# Reshaping a nanobody against serine acetyltransferase

Our target is serine acetyltransferase from Rhodobacterales, or possibly one domain of it. This enzyme acetylates serine on the way to cysteine. The site is a set of strands and adjoining loops, with many isoleucines and valines among its polar groups.

Here is the target: MSVRPKLLRAPLTVLYRIGTKLTEWFCGIMLPYTVIVGRRVRLEHFGGMILIASAIGDEVTIRQNTTFGIVRVGGEIEWPVIGDGADIGAGAVIIGDVKVGKGARIGANAVVLKDVPANASAVGVPARNIVKA

And here is our starting nanobody: QVQLQESGGGLVQPGGSLRLSCAASGRTENIYLYSWFRQAPGKEREFVAVAGIPQGRIFYADSVQGRFTVSRDDAKNTVYLQMNSLKPEDTAVYYCAINLFDSGGRPYAYWGQGTQVTVSS

Predicted complex (target, then binder):
Amino acid sequence: MSVRPKLLRAPLTVLYRIGTKLTEWFCGIMLPYTVIVGRRVRLEHFGGMILIASAIGDEVTIRQNTTFGIVRVGGEIEWPVIGDGADIGAGAVIIGDVKVGKGARIGANAVVLKDVPANASAVGVPARNIVKA
Amino acid sequence: QVQLQESGGGLVQPGGSLRLSCAASGRTENIYLYSWFRQAPGKEREFVAVAGIPQGRIFYADSVQGRFTVSRDDAKNTVYLQMNSLKPEDTAVYYCAINLFDSGGRPYAYWGQGTQVTVSS
Repeated sequence: MSVRPKLLRAPLTVLYRIGTKLTEWFCGIMLPYTVIVGRRVRLEHFGGMILIASAIGDEVTIRQNTTFGIVRVGGEIEWPVIGDGADIGAGAVIIGDVKVGKGARIGANAVVLKDVPANASAVGVPARNIVKA
Repeated sequence: QVQLQESGGGLVQPGGSLRLSCAASGRTENIYLYSWFRQAPGKEREFVAVAGIPQGRIFYADSVQGRFTVSRDDAKNTVYLQMNSLKPEDTAVYYCAINLFDSGGRPYAYWGQGTQVTVSS
């Protein structure tokens, strides 16, 4: 049904703005029903999010324009796992069978291809882990 | 099912160029990531580039930034890797990969068989 936007916009400026916002909301986040999502996960709104993972833990913060995915390397496919309390920066890309540790911080626009230890930061393309010795 | 067919590899002299292609066929709705990786003998797989659909952003590894360019032909479900100013250290098997989801949101990932690129004088 492609008629919905025309029905909403014809007489009403306010309804047009509300319809545009709802469309952005519904189109801005892809979170398959198969993803195990913890409690109190905070999703920063507006912008593309493709959150295809095995699990997203409790207290995780995910900002706009983030993409999770996987590259099959043969054998079993393991999706990304986002640990409790992780903080995912805007524009981050996490691909592969990556485990993001508890409390880890993923920098804006980082491309994460390897596990991130608990409480470590990952920055850059490809991301490098920053841990205190 | 999805099948990936890579092509365009070969032998080239330093400073030369090659264009790799990765054509996806079969059930290809909702592809949201295209990636290129490479693996030299005896080394771990190395990230080359990734292109995401929602924002059109493309990320390149530092070692290829400015020399390699990713582009797409959505009508053919094909992604390209244009490799310019090639160096001997670019010698590797190059793999493409895609991520997609079906209408129910079920995710799938597919990996190509690889194409050899050899840069030597």

Every structure and binding verdict here comes from computation, not experiment. Residues are numbered sequentially along each chain, without an antibody numbering scheme. Each mutant carries substitutions in the binder and is compared with the incumbent, the best design so far.

## G52V

We begin in CDR2, where G52 has no lasting contact with the target. G52V is predicted to strengthen binding greatly, and this mutant becomes the incumbent.

The valine rests against target T67. Elsewhere, binder P107 reaches target I70, while binder F37 loses target V71. A small branched side chain probably fills space that glycine leaves empty, and it may also steady the loop.

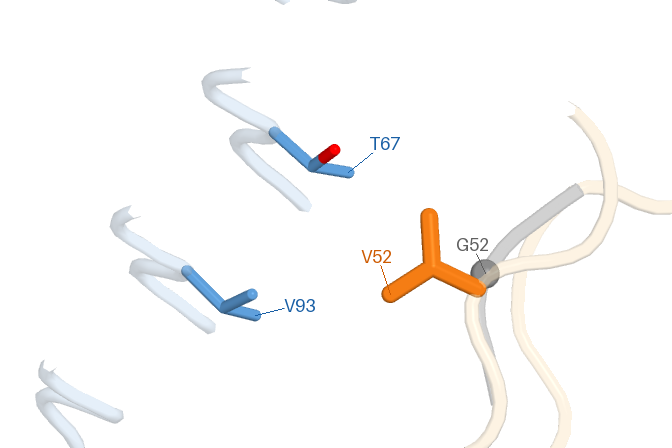
G52V beside target T67 and V93, with the old side chain gray, the new one orange and target residues blue. Dashes in these pictures mark polar contacts in a single prediction; some don't hold up in repeat predictions, and the text doesn't count them.

## Q55T and F59M

Also in CDR2, Q55 hydrogen-bonds to the backbone of target G48 and leans on N65, while F59 covers target V93, N109, V111 and V125. For this mutant, we'd expect weaker binding than the incumbent's.

Threonine keeps N65 but loses the hydrogen bond, and methionine holds only V93 and V111. Shorter reach and the loss of a broad ring could both contribute.

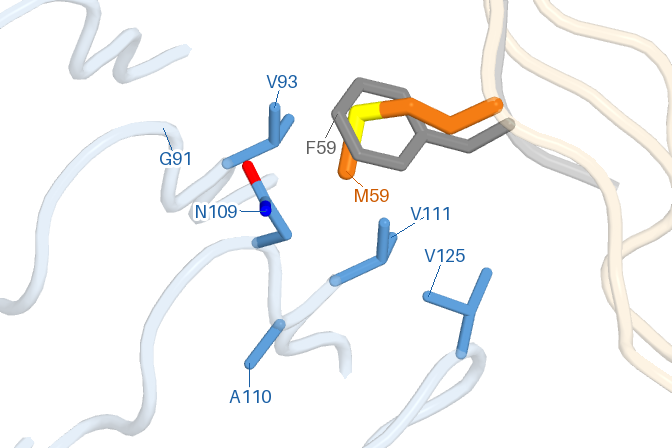
F59M with target G91, V93, N109, A110, V111 and V125.

## Y32L

In CDR1, Y32 lies against target I50, I52, T67 and G69. The prediction marks Y32L as sharply affinity-lowering.

The model cannot place this mutant reliably, so we have no new contacts to read. Leucine is hydrophobic too, which suggests that this spot needs something more, perhaps tyrosine's flat ring, length or hydroxyl.

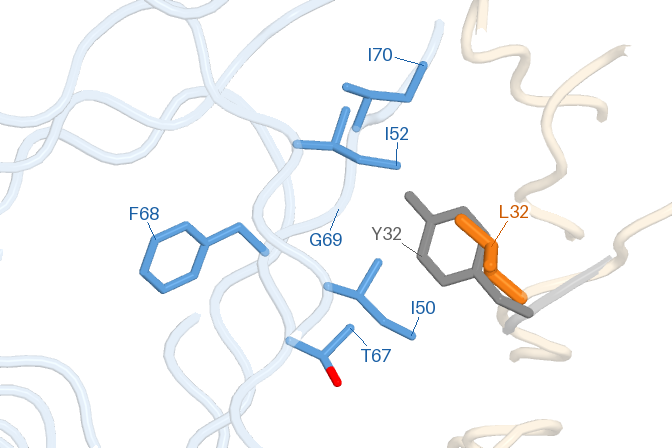
Y32L with target I50, I52, T67, F68, G69 and I70.

## V50L and F101W

V50, in CDR2, only grazes target I95 and V111, and F101, in CDR3, contacts target M30. With both enlarged, the computed binding call is about unchanged, so we keep the incumbent.

Leucine now meets target V93 and V111, tryptophan stays with M30, and binder L33 loses target T67. The extra bulk seems to fit without offering a net benefit.

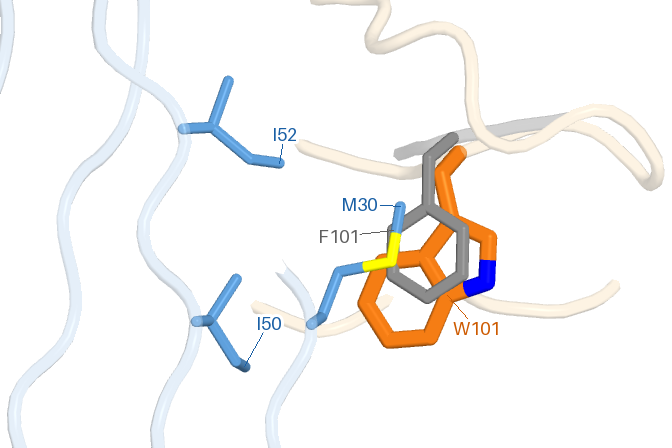
F101W with target M30, I50 and I52.

## L33Y and Y108R

L33, in CDR1, touches target T67 and I95, while Y108, in CDR3, brushes target I70. The predicted effect of this pair is reduced engagement of the target.

Yet the new tyrosine keeps both contacts, adds target G69 and hydrogen-bonds to the I70 backbone. The arginine still only skims I70. Binder Y32 loses target T67, although other contacts appear elsewhere. Placing a positive charge near target R72 may be costly, but the contacts alone don't explain the result.

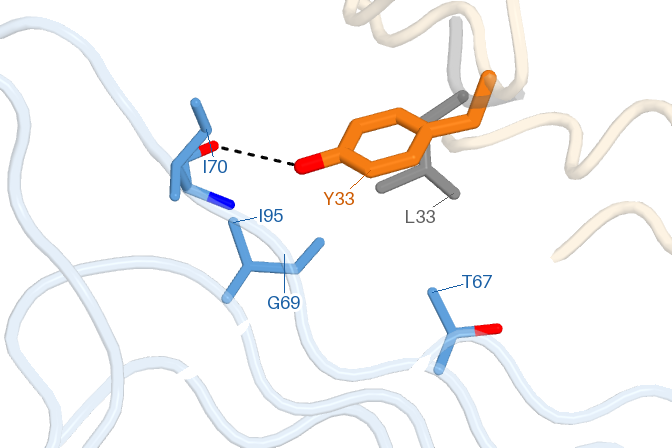
L33Y with target T67, G69, I70 and I95.

## Q55L and S103A

We return to Q55, with its contact to target N65 and its hydrogen bond to the G48 backbone. S103, in CDR3, has no stable partner on the target. As a variant of the incumbent, this mutant is expected to be a weaker binder.

Leucine retains N65 but cannot make the hydrogen bond, and alanine makes no steady contact. Both replacements of Q55 lose that bond in mutants that fare worse, which points toward glutamine's amide, though neither is tested alone.

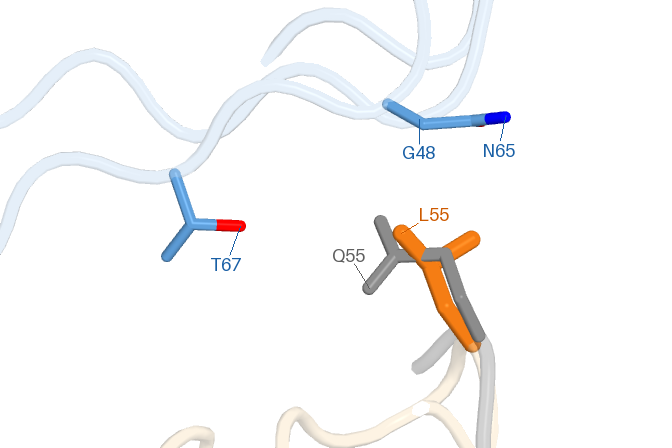
Q55L with target G48, N65 and T67.

## N99T and S103Y

In CDR3, N99 hydrogen-bonds to the backbone of target I70, while S103 stays clear of the target. Together, these substitutions leave predicted binding about as it is, and the incumbent stays.

Threonine preserves the hydrogen bond and adds packing against I70, while binder L33 loses target T67. Even tyrosine finds no lasting partner at 103. A different small polar residue can apparently do the job of N99.

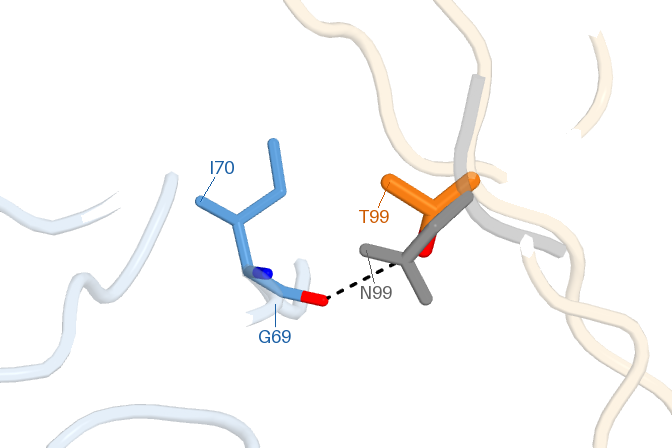
N99T with target G69 and I70.

## Y32H and P107Y

Y32, remember, spans target I50, I52, T67 and G69. P107, in CDR3, nestles against target I52, I70 and W79. For this mutant, we'd expect far weaker binding than the incumbent's.

No dependable bound arrangement emerges. Histidine is smaller and more polar than tyrosine, and replacing proline adds bulk while freeing the backbone. Either could be responsible, though Y32L already suggests that position 32 is sensitive.

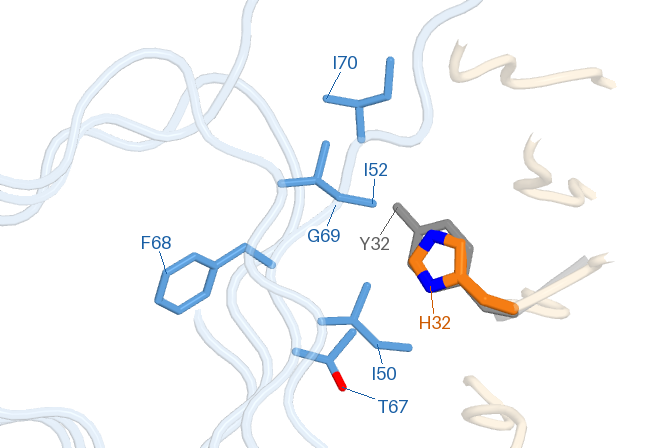
Y32H with target I50, I52, T67, F68, G69 and I70.

## F101L and G104R

Within CDR3, F101 touches target M30, and G104 has no persistent target contact. This mutant is predicted to be affinity-enhancing, and both substitutions pass into the new incumbent.

Leucine contacts target I52 as well as M30, so it may fit this hydrophobic patch more comfortably than a ring. The arginine has no steady partner, but it could influence loop shape or overall charge. We can't divide the credit.

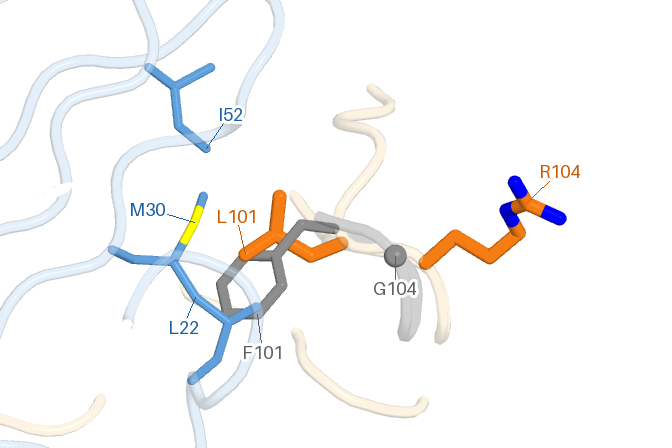
F101L and G104R with target L22, M30 and I52.

## P54S and F59I

Back in CDR2, P54 sits against target I50, and F59 spreads over target V93, N109, V111 and V125. Here the computed call is weakened binding relative to the incumbent.

Serine hardly reaches I50, and isoleucine keeps only V111 and V125. Binder A109 also loses a backbone hydrogen bond to target R72. A new salt bridge from binder E44 to target K114 apparently can't make up for these losses. Like methionine, isoleucine covers only part of the patch under F59.

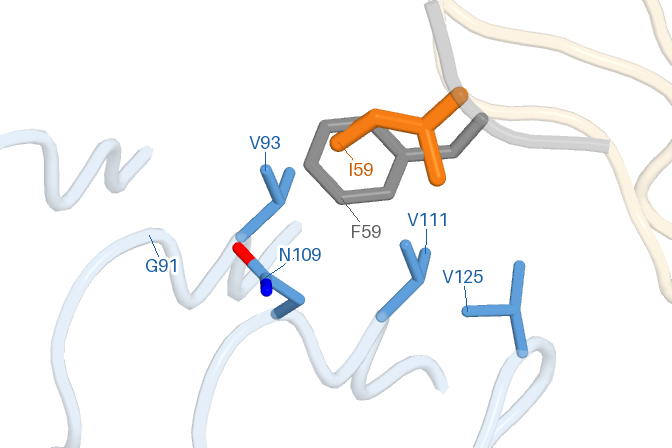
F59I with target G91, V93, N109, V111 and V125.

## L101F and A109G

L101 contacts target M30 and I52. A109, also in CDR3, fits against target I70 and V71, and its backbone hydrogen-bonds to R72. The modelled effect of the pair is reduced target engagement.

The restored phenylalanine touches target M30, I50 and I52, and binder Y32 gains a hydrogen bond to the target F68 backbone. Glycine, however, keeps only faint contact with I70 and R72. Losing alanine's methyl group and loosening the backbone is a plausible cause, though the reversal at 101 may contribute.

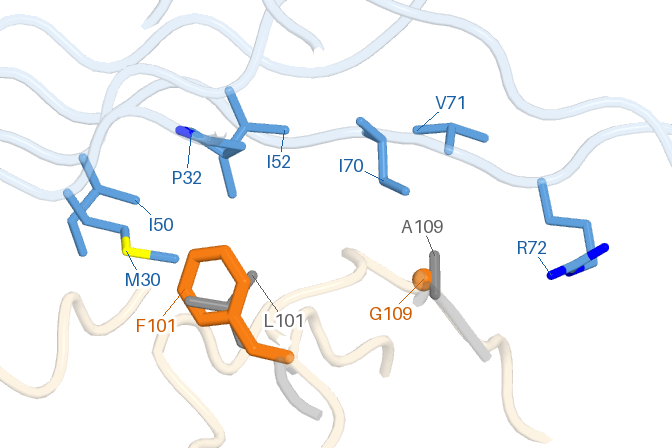
L101F and A109G with target M30, P32, I50, I52, I70, V71 and R72.

## N99T and A109L

N99 bonds to the target I70 backbone, and A109 touches target I70 and V71 while bonding to R72. As a variant of the incumbent, this mutant is predicted to be a much weaker binder.

Threonine again keeps its bond and lies against I70. Leucine touches V71 and R72 but loses I70 and the backbone bond. Binder F37 and W111 gain contacts, while Y32 and L33 both lose target T67, and L33 loses I95. Since N99T appeared harmless in an earlier pairing, I suspect the bulkier leucine shifts how the binder sits.

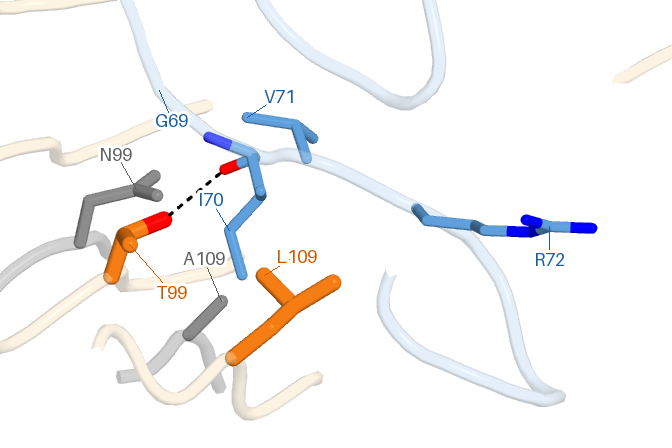
A109L and N99T with target G69, I70, V71 and R72.

## L100G

L100 lies in CDR3 and has no regular contact with the target. L100G leaves predicted binding essentially as it is, and we retain the incumbent.

Glycine makes no steady contact either. This side chain seems dispensable for the interface, even though it sits between two residues that touch the target.

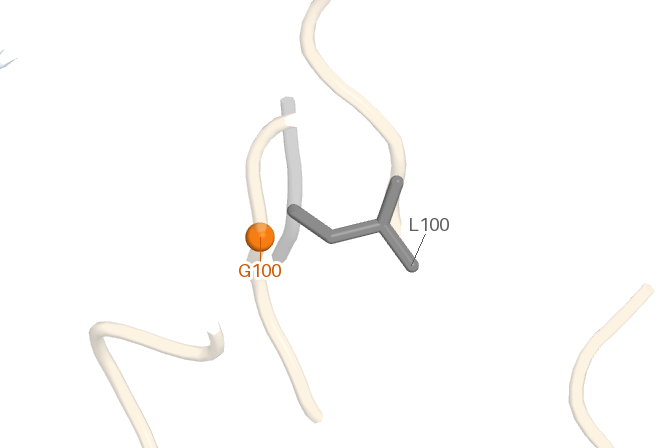
L100G, with no target residue close enough to be drawn.

## V50W and P54N

In CDR2, V50 lightly brushes target I95 and V111, and P54 rests against target I50. For this mutant, we'd expect binding far below the incumbent's.

The model finds no trustworthy placement. Tryptophan may overfill a space that accepted leucine, while asparagine gives up proline's rigid, nonpolar ring. We can't separate those possibilities.

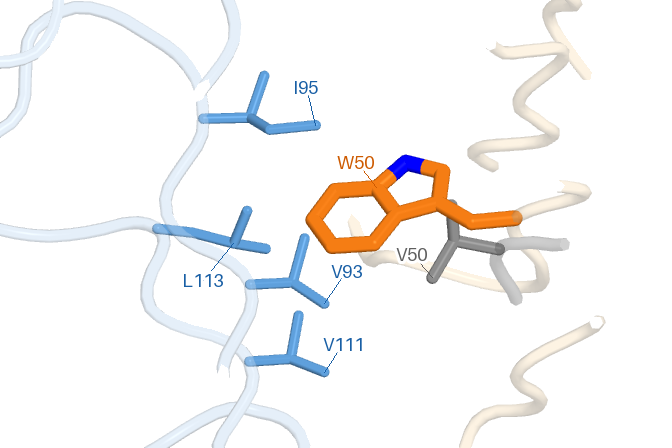
V50W with target V93, I95, V111 and L113.

## V52L and R57A

V52 touches target T67. R57, also in CDR2, lies against target G91 and hydrogen-bonds to the backbones of N65 and G91, as well as to N109. The prediction marks this mutant as strongly affinity-lowering.

Leucine keeps T67 and adds V93, but alanine has no stable target contact. Despite some gains elsewhere, binder L33 loses target T67, and binder A109 and W111 lose their hydrogen bonds to target R72. Removing the long, charged side chain may hurt, or the larger leucine may push the binder out of position.

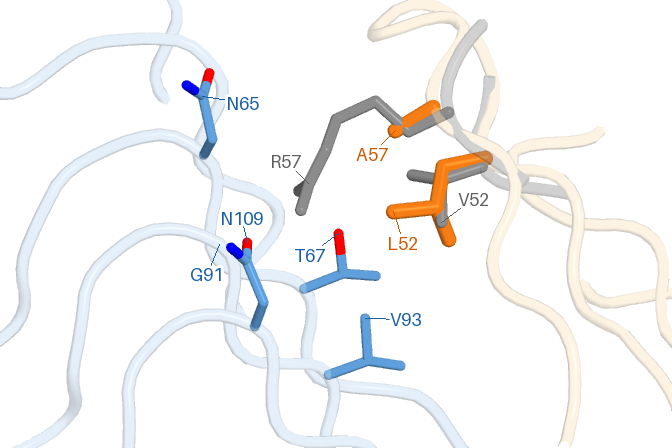
R57A and V52L with target N65, T67, G91, V93 and N109.

## R57K and Y108D

R57 has its hydrogen bonds to target N65, G91 and N109, while Y108 only grazes target I70. The computed binding call is improved, and this mutant takes over as the incumbent with both substitutions.

Lysine gives up those bonds and just brushes N109, but aspartate forms a salt bridge with target R72. Binder N99 gains packing against target I70, while binder Y32 loses target T67 and binder P107 loses target I70. The salt bridge is the likeliest benefit, consistent with the poorer result when 108 was arginine, though neither substitution is isolated. The hydrogen bonds of R57 are apparently not essential in this setting.

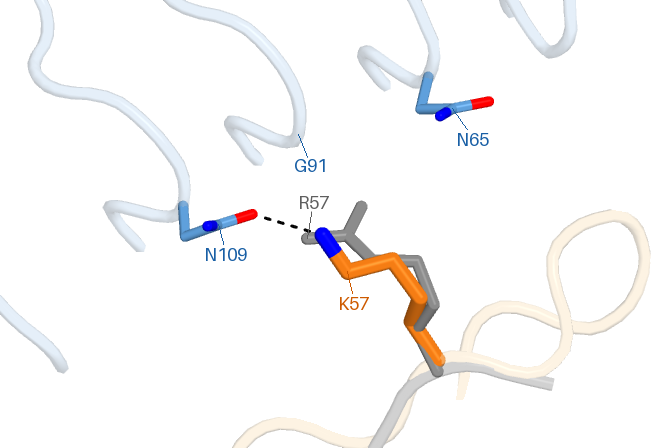
R57K with target N65, G91 and N109.

## What this target wants

The overall best design carries G52V, R57K, F101L, G104R and Y108D. It is predicted to bind far better than the starting nanobody, with a confidently modelled interface.

Its sequence is: QVQLQESGGGLVQPGGSLRLSCAASGRTENIYLYSWFRQAPGKEREFVAVAVIPQGKIFYADSVQGRFTVSRDDAKNTVYLQMNSLKPEDTAVYYCAINLLDSRGRPDAYWGQGTQVTVSS

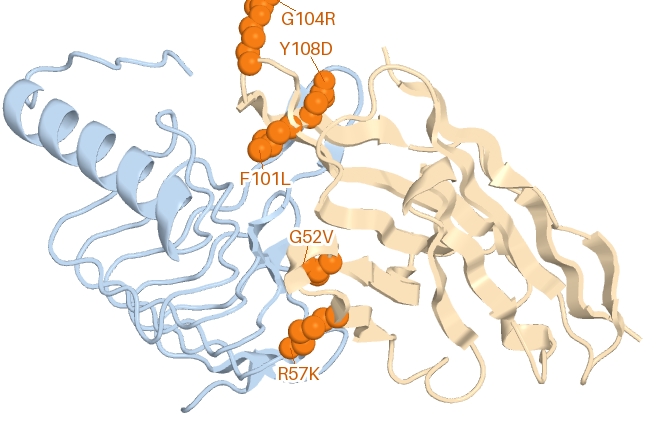
The final complex, with the target pale blue, the binder pale orange and side chains that differ from the start as orange spheres.

The predictions favor well-fitted hydrophobic contacts. The clearest evidence, from single substitutions, supports binder Y32 over target I50 and I52, and binder V52 against target T67. Paired substitutions suggest keeping the broad ring of F59 over target V93, N109, V111 and V125, leucine at 101 near target M30, and compact A109 beside target I70 and V71. Binder P54 and P107 supply rigid nonpolar contacts, and L33 also meets target T67. From the framework, untested F47 covers target V111, L113, V125 and P126, while W111 meets target V71.

Among polar contacts, the predictions favor glutamine at 55 reaching the target G48 backbone, asparagine or threonine at 99 bonding to the target I70 backbone, and an acid at 108 facing target R72, which also hydrogen-bonds with binder A109 and W111. Position 57 stays long and basic in every favored design, while 100 and 103 appear forgiving.

They argue against replacing Y32 and, less directly, against losing the ring at 59, shrinking or enlarging A109, or putting tryptophan at 50. Extra contacts alone are a poor guide, since several mutants gain them and are still predicted to bind more weakly.